A nanobody against the cobalamin biosynthesis protein CbiX

The target was the bacterial cobalamin biosynthesis protein CbiX, with this sequence: MAKLLFLGVHGSADPTNAAMPFIMANGAKQAGHEAQIVLANEAVDLLTGPVAENLVPFGWPPFKEILAETLAAKIPIHV

The starting nanobody, numbered sequentially along its chain, was: QVQLVESGGGLVQAGGSLRLSCAASGAFRSLRIMTWFRQAPGKEREFVAAVIGNGILTTYLPSVKGRFTISRDNAKNTVYLQMSSLKPEDTAVYYCGGQRLSVSTDDDEYDYWGQGTQVTVSS

Every structure and outcome described here reflects a computed prediction of the interface, and none was measured in a laboratory.

In round 1, the replacement D106E was made in CDR3 of the starting nanobody, and predicted affinity fell. The binder's Asp106 had rested against the target's Lys74. Glutamate kept the negative charge and added one methylene group, yet the variant could not be placed reliably on the target, suggesting that charge alone was not enough here. The starting design remained the template, meaning the best design so far, on which each new round was built and against which it was judged.

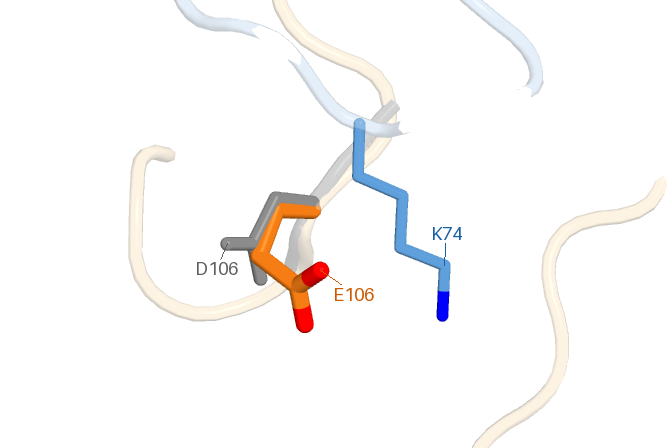
D106E is shown beside the target's Lys74, with the old side chain in gray, the new one in orange and the target in blue. In every panel, a dashed line is a polar contact in that particular model; some don't hold up in repeat predictions, and the text doesn't count them.

Round 2 introduced S102L/S104V in CDR3, and predicted affinity fell sharply. The binder's Ser102 had touched the target's His78, and Ser104 had lain against the target's Pro76. With both small polar side chains made larger and nonpolar, no dependable binding mode emerged. Crowding was a possible cause, although the pair did not reveal which position was responsible.

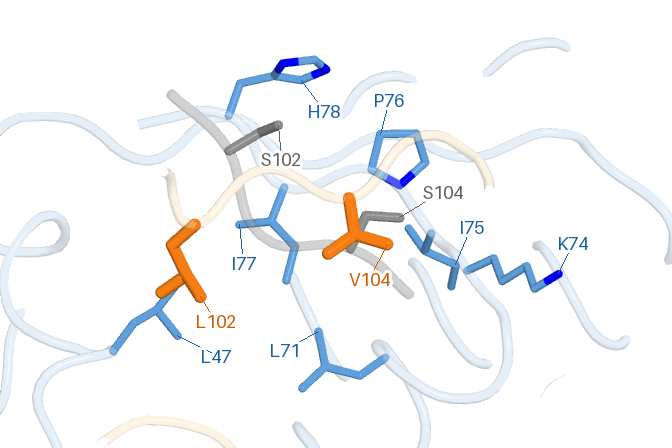
S102L/S104V is shown with nearby target residues, including Lys74, Pro76, Ile77 and His78.

The pair tried in round 3, I52V/S104L, was predicted to diminish binding. The binder's Ile52, in CDR2, had only grazed the target's Leu47 and Leu71, whereas Ser104 had directly met the target's Pro76. The variant's placement was uncertain, and either the shorter side chain at 52 or the bulkier one at 104 could have contributed.

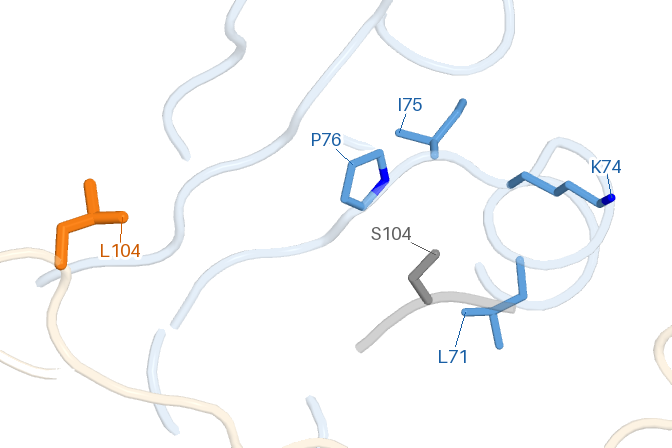
S104L is laid onto the template's pose, near the target's Leu71, Lys74, Ile75 and Pro76.

Round 4 tested L101D in CDR3, and predicted affinity stayed about the same. The binder's Leu101 had formed a backbone-to-backbone hydrogen bond with the target's Val79, and aspartate preserved it. Such a bond uses no side-chain atoms, which probably explained why a charged residue could stand in for a hydrophobic one. The template kept its leucine.

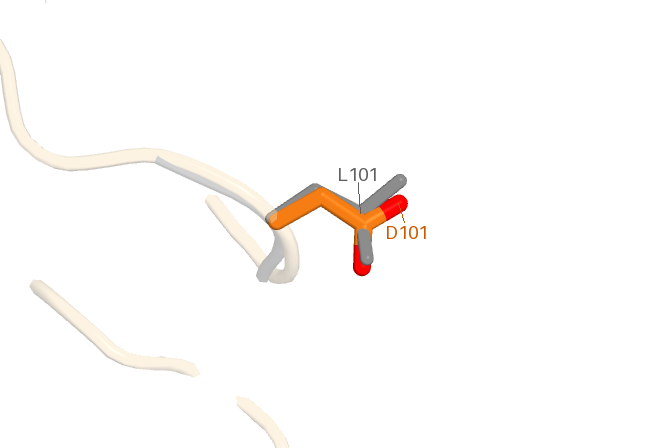
L101D is shown alone, with no target residue near enough to be drawn.

With S104I alone, in round 5, predicted affinity was lower. The modelled complex, in which the binder's Ser104 had sat against the target's Pro76, became unreliable. This result isolated position 104 and suggested that a bulky nonpolar side chain suited it poorly, which may also have contributed to the losses in rounds 2 and 3.

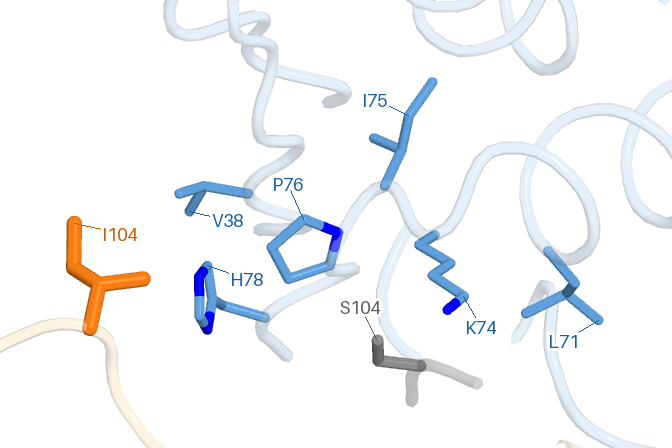
S104I is laid onto the template's pose, among target residues including Val38, Ile75, Pro76 and His78.

Round 6 combined CDR2 and CDR3 replacements as I56L/V103D, and predicted affinity dropped. The binder's Ile56 had contacted the target's Gly49 and Pro50. Its Val103 had nestled against the target's Leu47 and Ile77 while hydrogen bonding to Ile77 through the two backbones. No trustworthy arrangement was found for the variant. Burying a carboxylate between hydrophobic side chains is usually costly, so V103D was the likelier cause, though it was not tested alone.

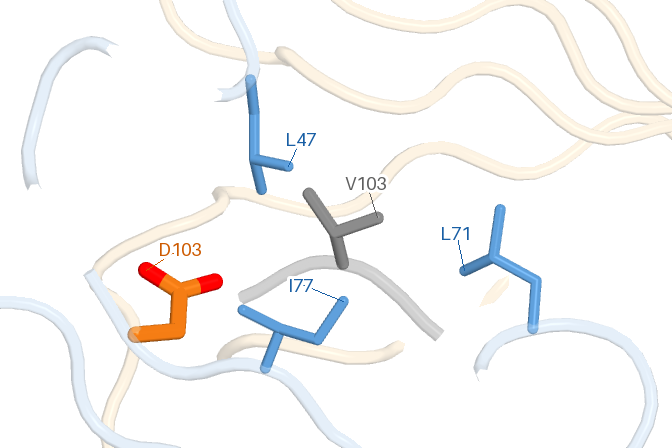
V103D is laid onto the template's pose, beside the target's Leu47, Leu71 and Ile77.

In round 7, I52V/D106G was predicted to weaken binding. It trimmed the binder's Ile52, which lay just within reach of the target's Leu47 and Leu71, and removed the aspartate side chain that had met the target's Lys74. The variant had no well-defined position on the target. Loss of the lysine contact or a more flexible CDR3 might have been responsible, but an effect of Val52 could not be excluded.

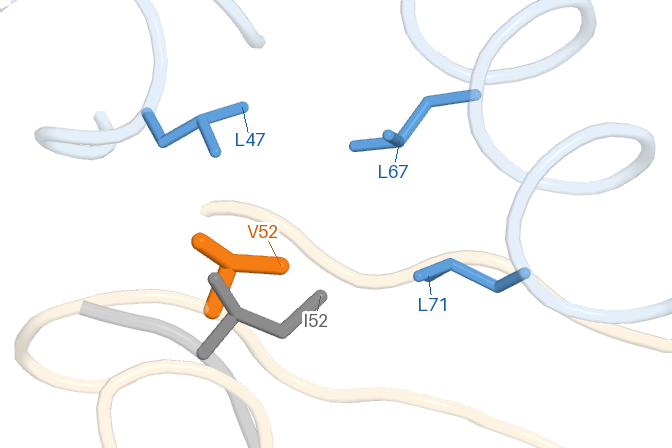
I52V is shown with the target's Leu47, Leu67 and Leu71.

Round 8 brought L101N/E109Y into CDR3, and predicted affinity rose. The binder's Asn101 retained the backbone hydrogen bond to the target's Val79. Where Glu109 had touched only the target's Pro76, Tyr109 lay against both Pro76 and His78 and hydrogen bonded to the target's Gln36. Elsewhere, the binder's Leu57 gained contact with the target's Ala52, and its Thr105 gained a backbone hydrogen bond to the target's Lys74. An aromatic ring offers a broad surface to proline and histidine, making tyrosine a plausible source of the gain, although neither replacement was isolated. This variant became the template.

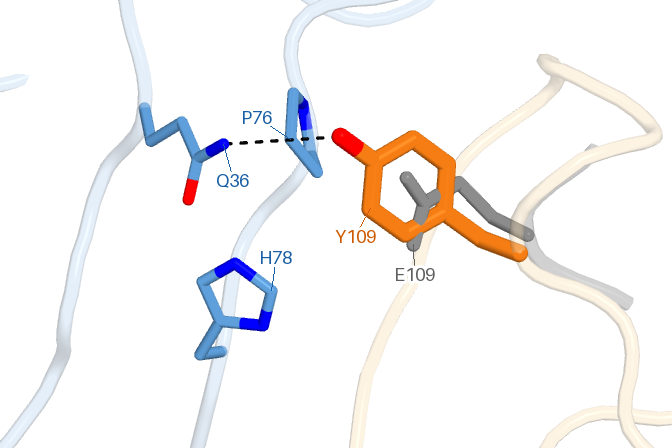
E109Y is shown with the target's Gln36, Pro76 and His78.

Round 9 applied L57E/S104I to the new template, and predicted affinity was much lower. The binder's Leu57, in CDR2, had covered the target's Ala52, and Ser104 still adjoined the target's Pro76. The variant could not be positioned with any certainty. S104I had already been unfavorable alone, and putting a charge against the nonpolar alanine may have added to the penalty.

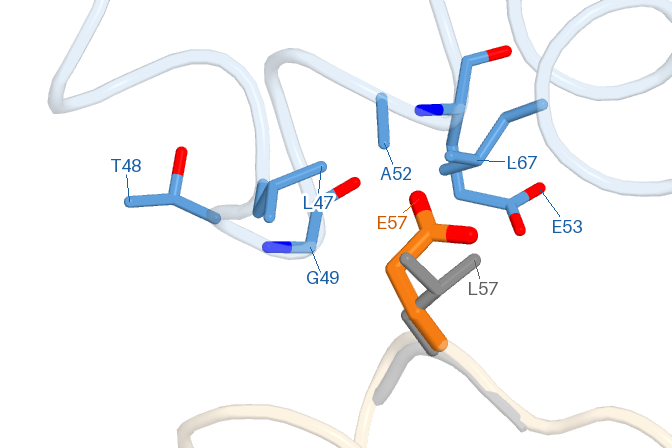
L57E is laid onto the template's pose, near target residues including Leu47, Ala52, Glu53 and Leu67.

For N101F/T105V, in round 10, predicted affinity fell steeply. The binder's Asn101 had made the backbone bond to the target's Val79. Its Thr105 had touched the target's Leu71, hydrogen bonded to that residue's backbone and made a backbone hydrogen bond to the target's Lys74. No reliable complex was obtained after the change. Valine resembles threonine in shape but lacks its hydroxyl, so a lost bond to Leu71 was a reasonable explanation, though the large ring at 101 may also have interfered.

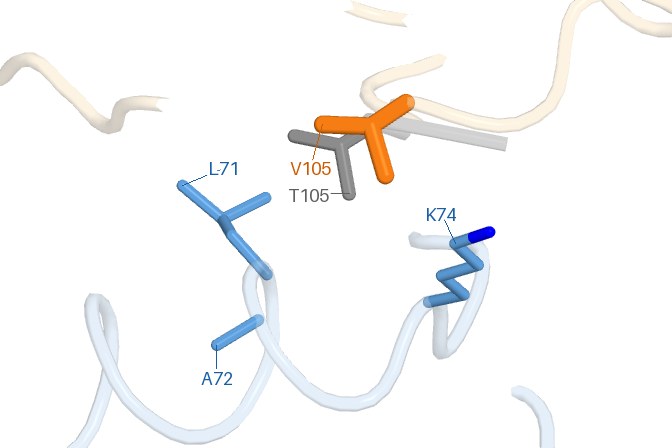
T105V is shown with the target's Leu71, Ala72 and Lys74.

The single CDR2 replacement of round 11, I56G, was predicted to boost binding. The binder's Ile56 had leaned on the target's Gly49, which Gly56 scarcely reached. The contacts therefore did not explain the gain. Glycine may have let the loop adopt an easier backbone conformation or relieved it of an awkward side chain. The replacement was carried into the template.

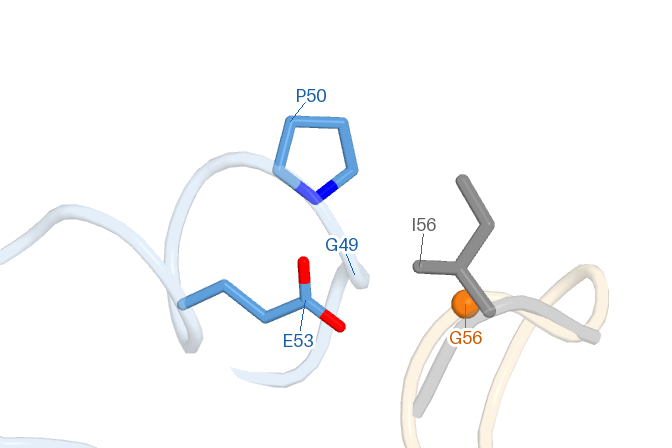
I56G is shown with the target's Gly49, Pro50 and Glu53.

Round 12 tested R32Y/T59Y, and predicted affinity was essentially unchanged. In CDR1, Tyr32 met the target's Val79 as Arg32 had. In CDR2, Tyr59 kept the contact of Thr59 with the target's Leu71 and also reached the target's Ala68, touching it and hydrogen bonding to its backbone. However, the binder's Val103 lost contact with the target's Leu47. The gains and the loss may have offset each other, and the pair was not retained.

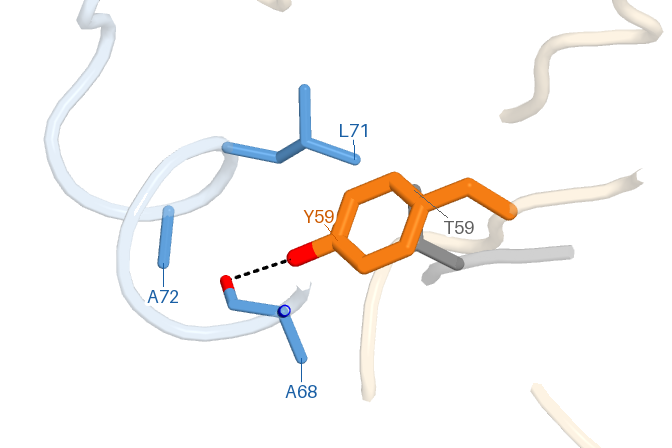
T59Y is shown with the target's Ala68, Leu71 and Ala72.

In round 13, N101H/T105I lowered predicted affinity. The binder's His101 preserved the backbone bond to the target's Val79. Ile105 rested against the target's Leu71 and Lys74 but lacked the hydrogen bond that threonine had made to the Leu71 backbone. The binder's Thr59 also parted from Leu71, and its Tyr109 lost the bond to the target's Gln36. Together with round 10, this pointed to a role for the Thr105 hydroxyl, although position 101 had changed both times.

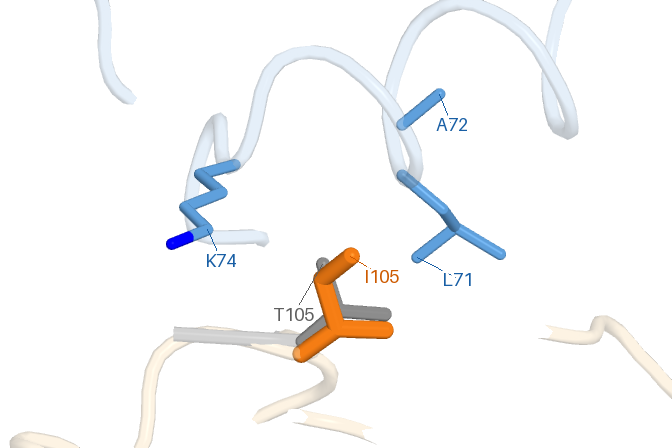
T105I is shown with the target's Leu71, Ala72 and Lys74.

Round 14 introduced V103Q/S104V, which was predicted to diminish binding greatly. The binder's Val103 had engaged the target's Leu47 and Ile77, with a backbone bond to the latter, whereas Gln103 merely brushed the target's His78. The nanobody shifted, and position 104 moved from the target's Pro76 to its Val38. The binder's Thr59 lost contact with the target's Leu71, and the hydrogen bonds from Asn101 to the target's Val79 and from Thr105 to Leu71 disappeared. In the new arrangement, the binder's Ile33 and Phe37 met the target's Leu71 and Lys74 respectively, while its Arg45 came close to the like charge of that lysine. The middle of CDR3 thus appeared to set the alignment of the whole interface.

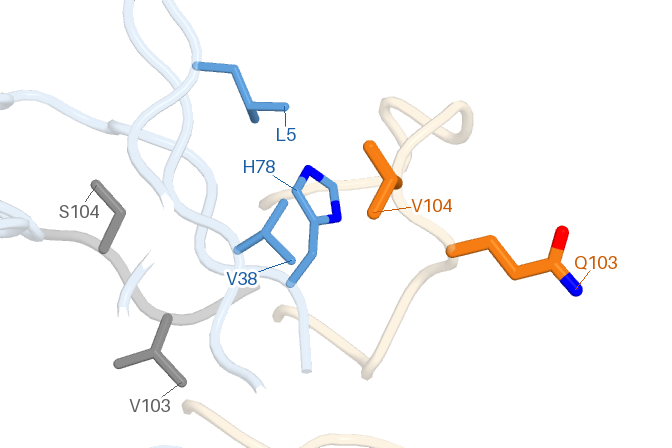
V103Q/S104V is shown with the old binder laid onto the new pose, near the target's Leu5, Val38 and His78.

With L57Y, in round 15, predicted affinity held roughly level. The binder's Leu57 had touched the target's Ala52. Tyrosine kept that contact, extended to the target's Lys64 and Leu67, and hydrogen bonded to the backbone at Lys64 and Ala68. The binder's Ile52 also settled against the target's Leu47. Why these additions brought no predicted benefit was not evident from the contacts, and leucine stayed in the template.

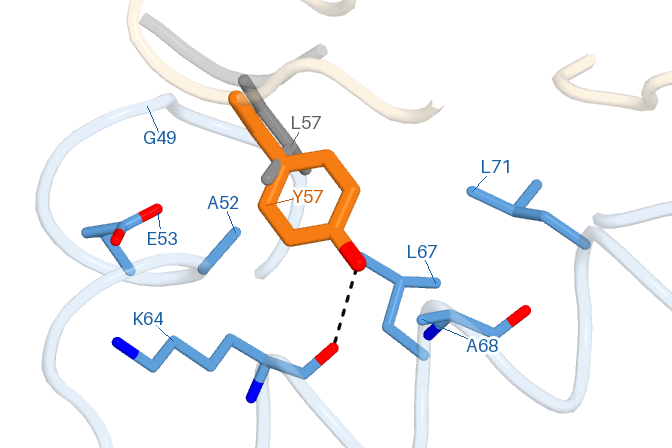
L57Y is shown among target residues including Ala52, Lys64, Leu67 and Ala68.

Round 16 made the replacement S102T, and predicted affinity was much higher. In the template, the binder's Ser102 had hydrogen bonded to the target's His78. Threonine kept that bond and also fitted against the target's Pro76 and His78. Its extra methyl group probably filled space beside the two rings, and its branched side chain may have steadied an extended backbone. The gain came even though the binder's Tyr109 lost its bond to the target's Gln36. This variant became the template.

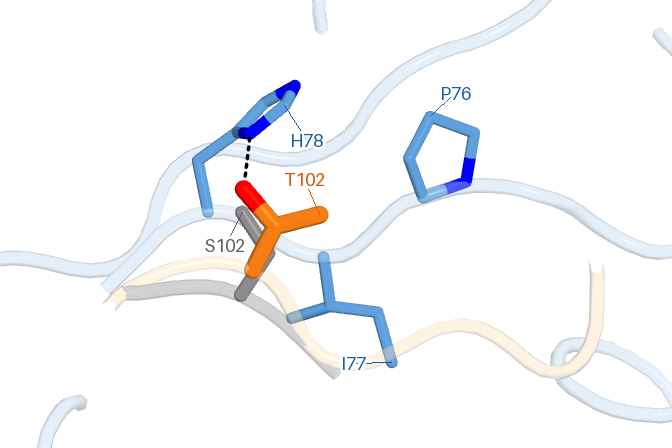
S102T is shown with the target's Pro76, Ile77 and His78.

In round 17, the same position was changed by T102L, and predicted affinity fell. The binder's Leu102 still lay against the target's Pro76 and His78 but no longer hydrogen bonded to the histidine. The binder's Thr105 also lost its backbone bond to the target's Lys74. Serine had offered the hydroxyl and leucine the nonpolar surface, so threonine seemed to be favored for supplying both in a compact form. It stayed in the template.

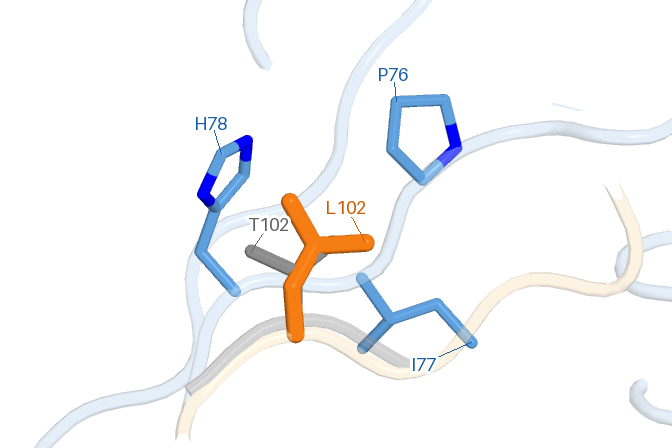
T102L is shown with the target's Pro76, Ile77 and His78.

Round 18 tested Y109F, which left predicted affinity about where it was. The binder's Phe109 rested on the target's Pro76 just as tyrosine had. With the bond to the target's Gln36 already absent, the tyrosine hydroxyl appeared dispensable. The template was left unchanged.

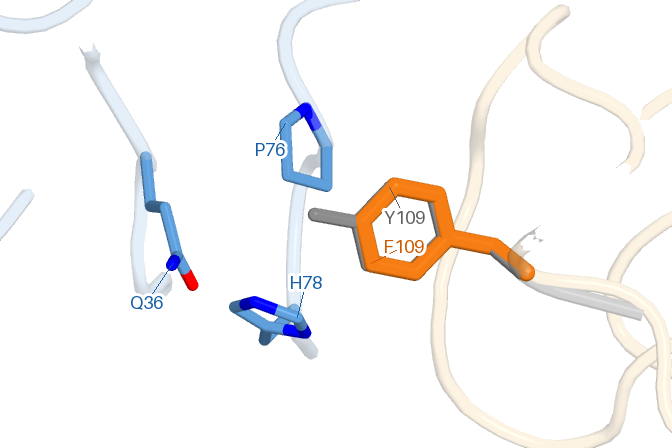
Y109F is shown with the target's Gln36, Pro76 and His78.

The best design overall was the template from round 16, which carried I56G/L101N/S102T/E109Y. Its predicted affinity was much higher than that of the starting nanobody, and its interface was modelled with confidence.

Its sequence was: QVQLVESGGGLVQAGGSLRLSCAASGAFRSLRIMTWFRQAPGKEREFVAAVIGNGGLTTYLPSVKGRFTISRDNAKNTVYLQMSSLKPEDTAVYYCGGQRNTVSTDDDYYDYWGQGTQVTVSS

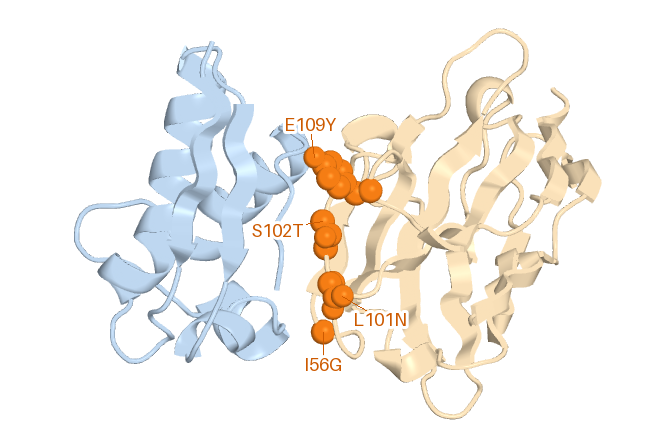
The whole final complex is shown with the target in pale blue, the binder in pale orange and the side chains that differ from the start as orange spheres.

Taken together, the predictions favored a binder whose CDR3 ran along the target from Lys74 to Val79, held by backbone hydrogen bonds from binder positions 101 and 103. The clearest preference was for threonine at 102, which combined a hydrogen bond to the target's His78 with a close fit against Pro76. Small serine was favored at 104, and aspartate at 106 beside the target's Lys74. On the less direct evidence of paired replacements, position 103 called for hydrophobic valine against the target's Leu47 and Ile77, position 105 for threonine bonding to the backbone of the target's Leu71, and position 109 for an aromatic ring on Pro76, with tyrosine and phenylalanine about equal. Position 101 kept its backbone bond with several different side chains.

In CDR2, the predictions favored glycine at 56, while leucine at 57 and threonine at 59 sufficed to cover the target's nonpolar patch of Leu47, Ala52, Leu67 and Leu71. Variants with tyrosine at 57 or 59 added contacts without raising predicted affinity. The predictions argued against bulk at 104, leucine at 102 and glutamate at 106 and, more tentatively, against a polar residue at 103, a negative charge at 57 and loss of the hydroxyl at 105.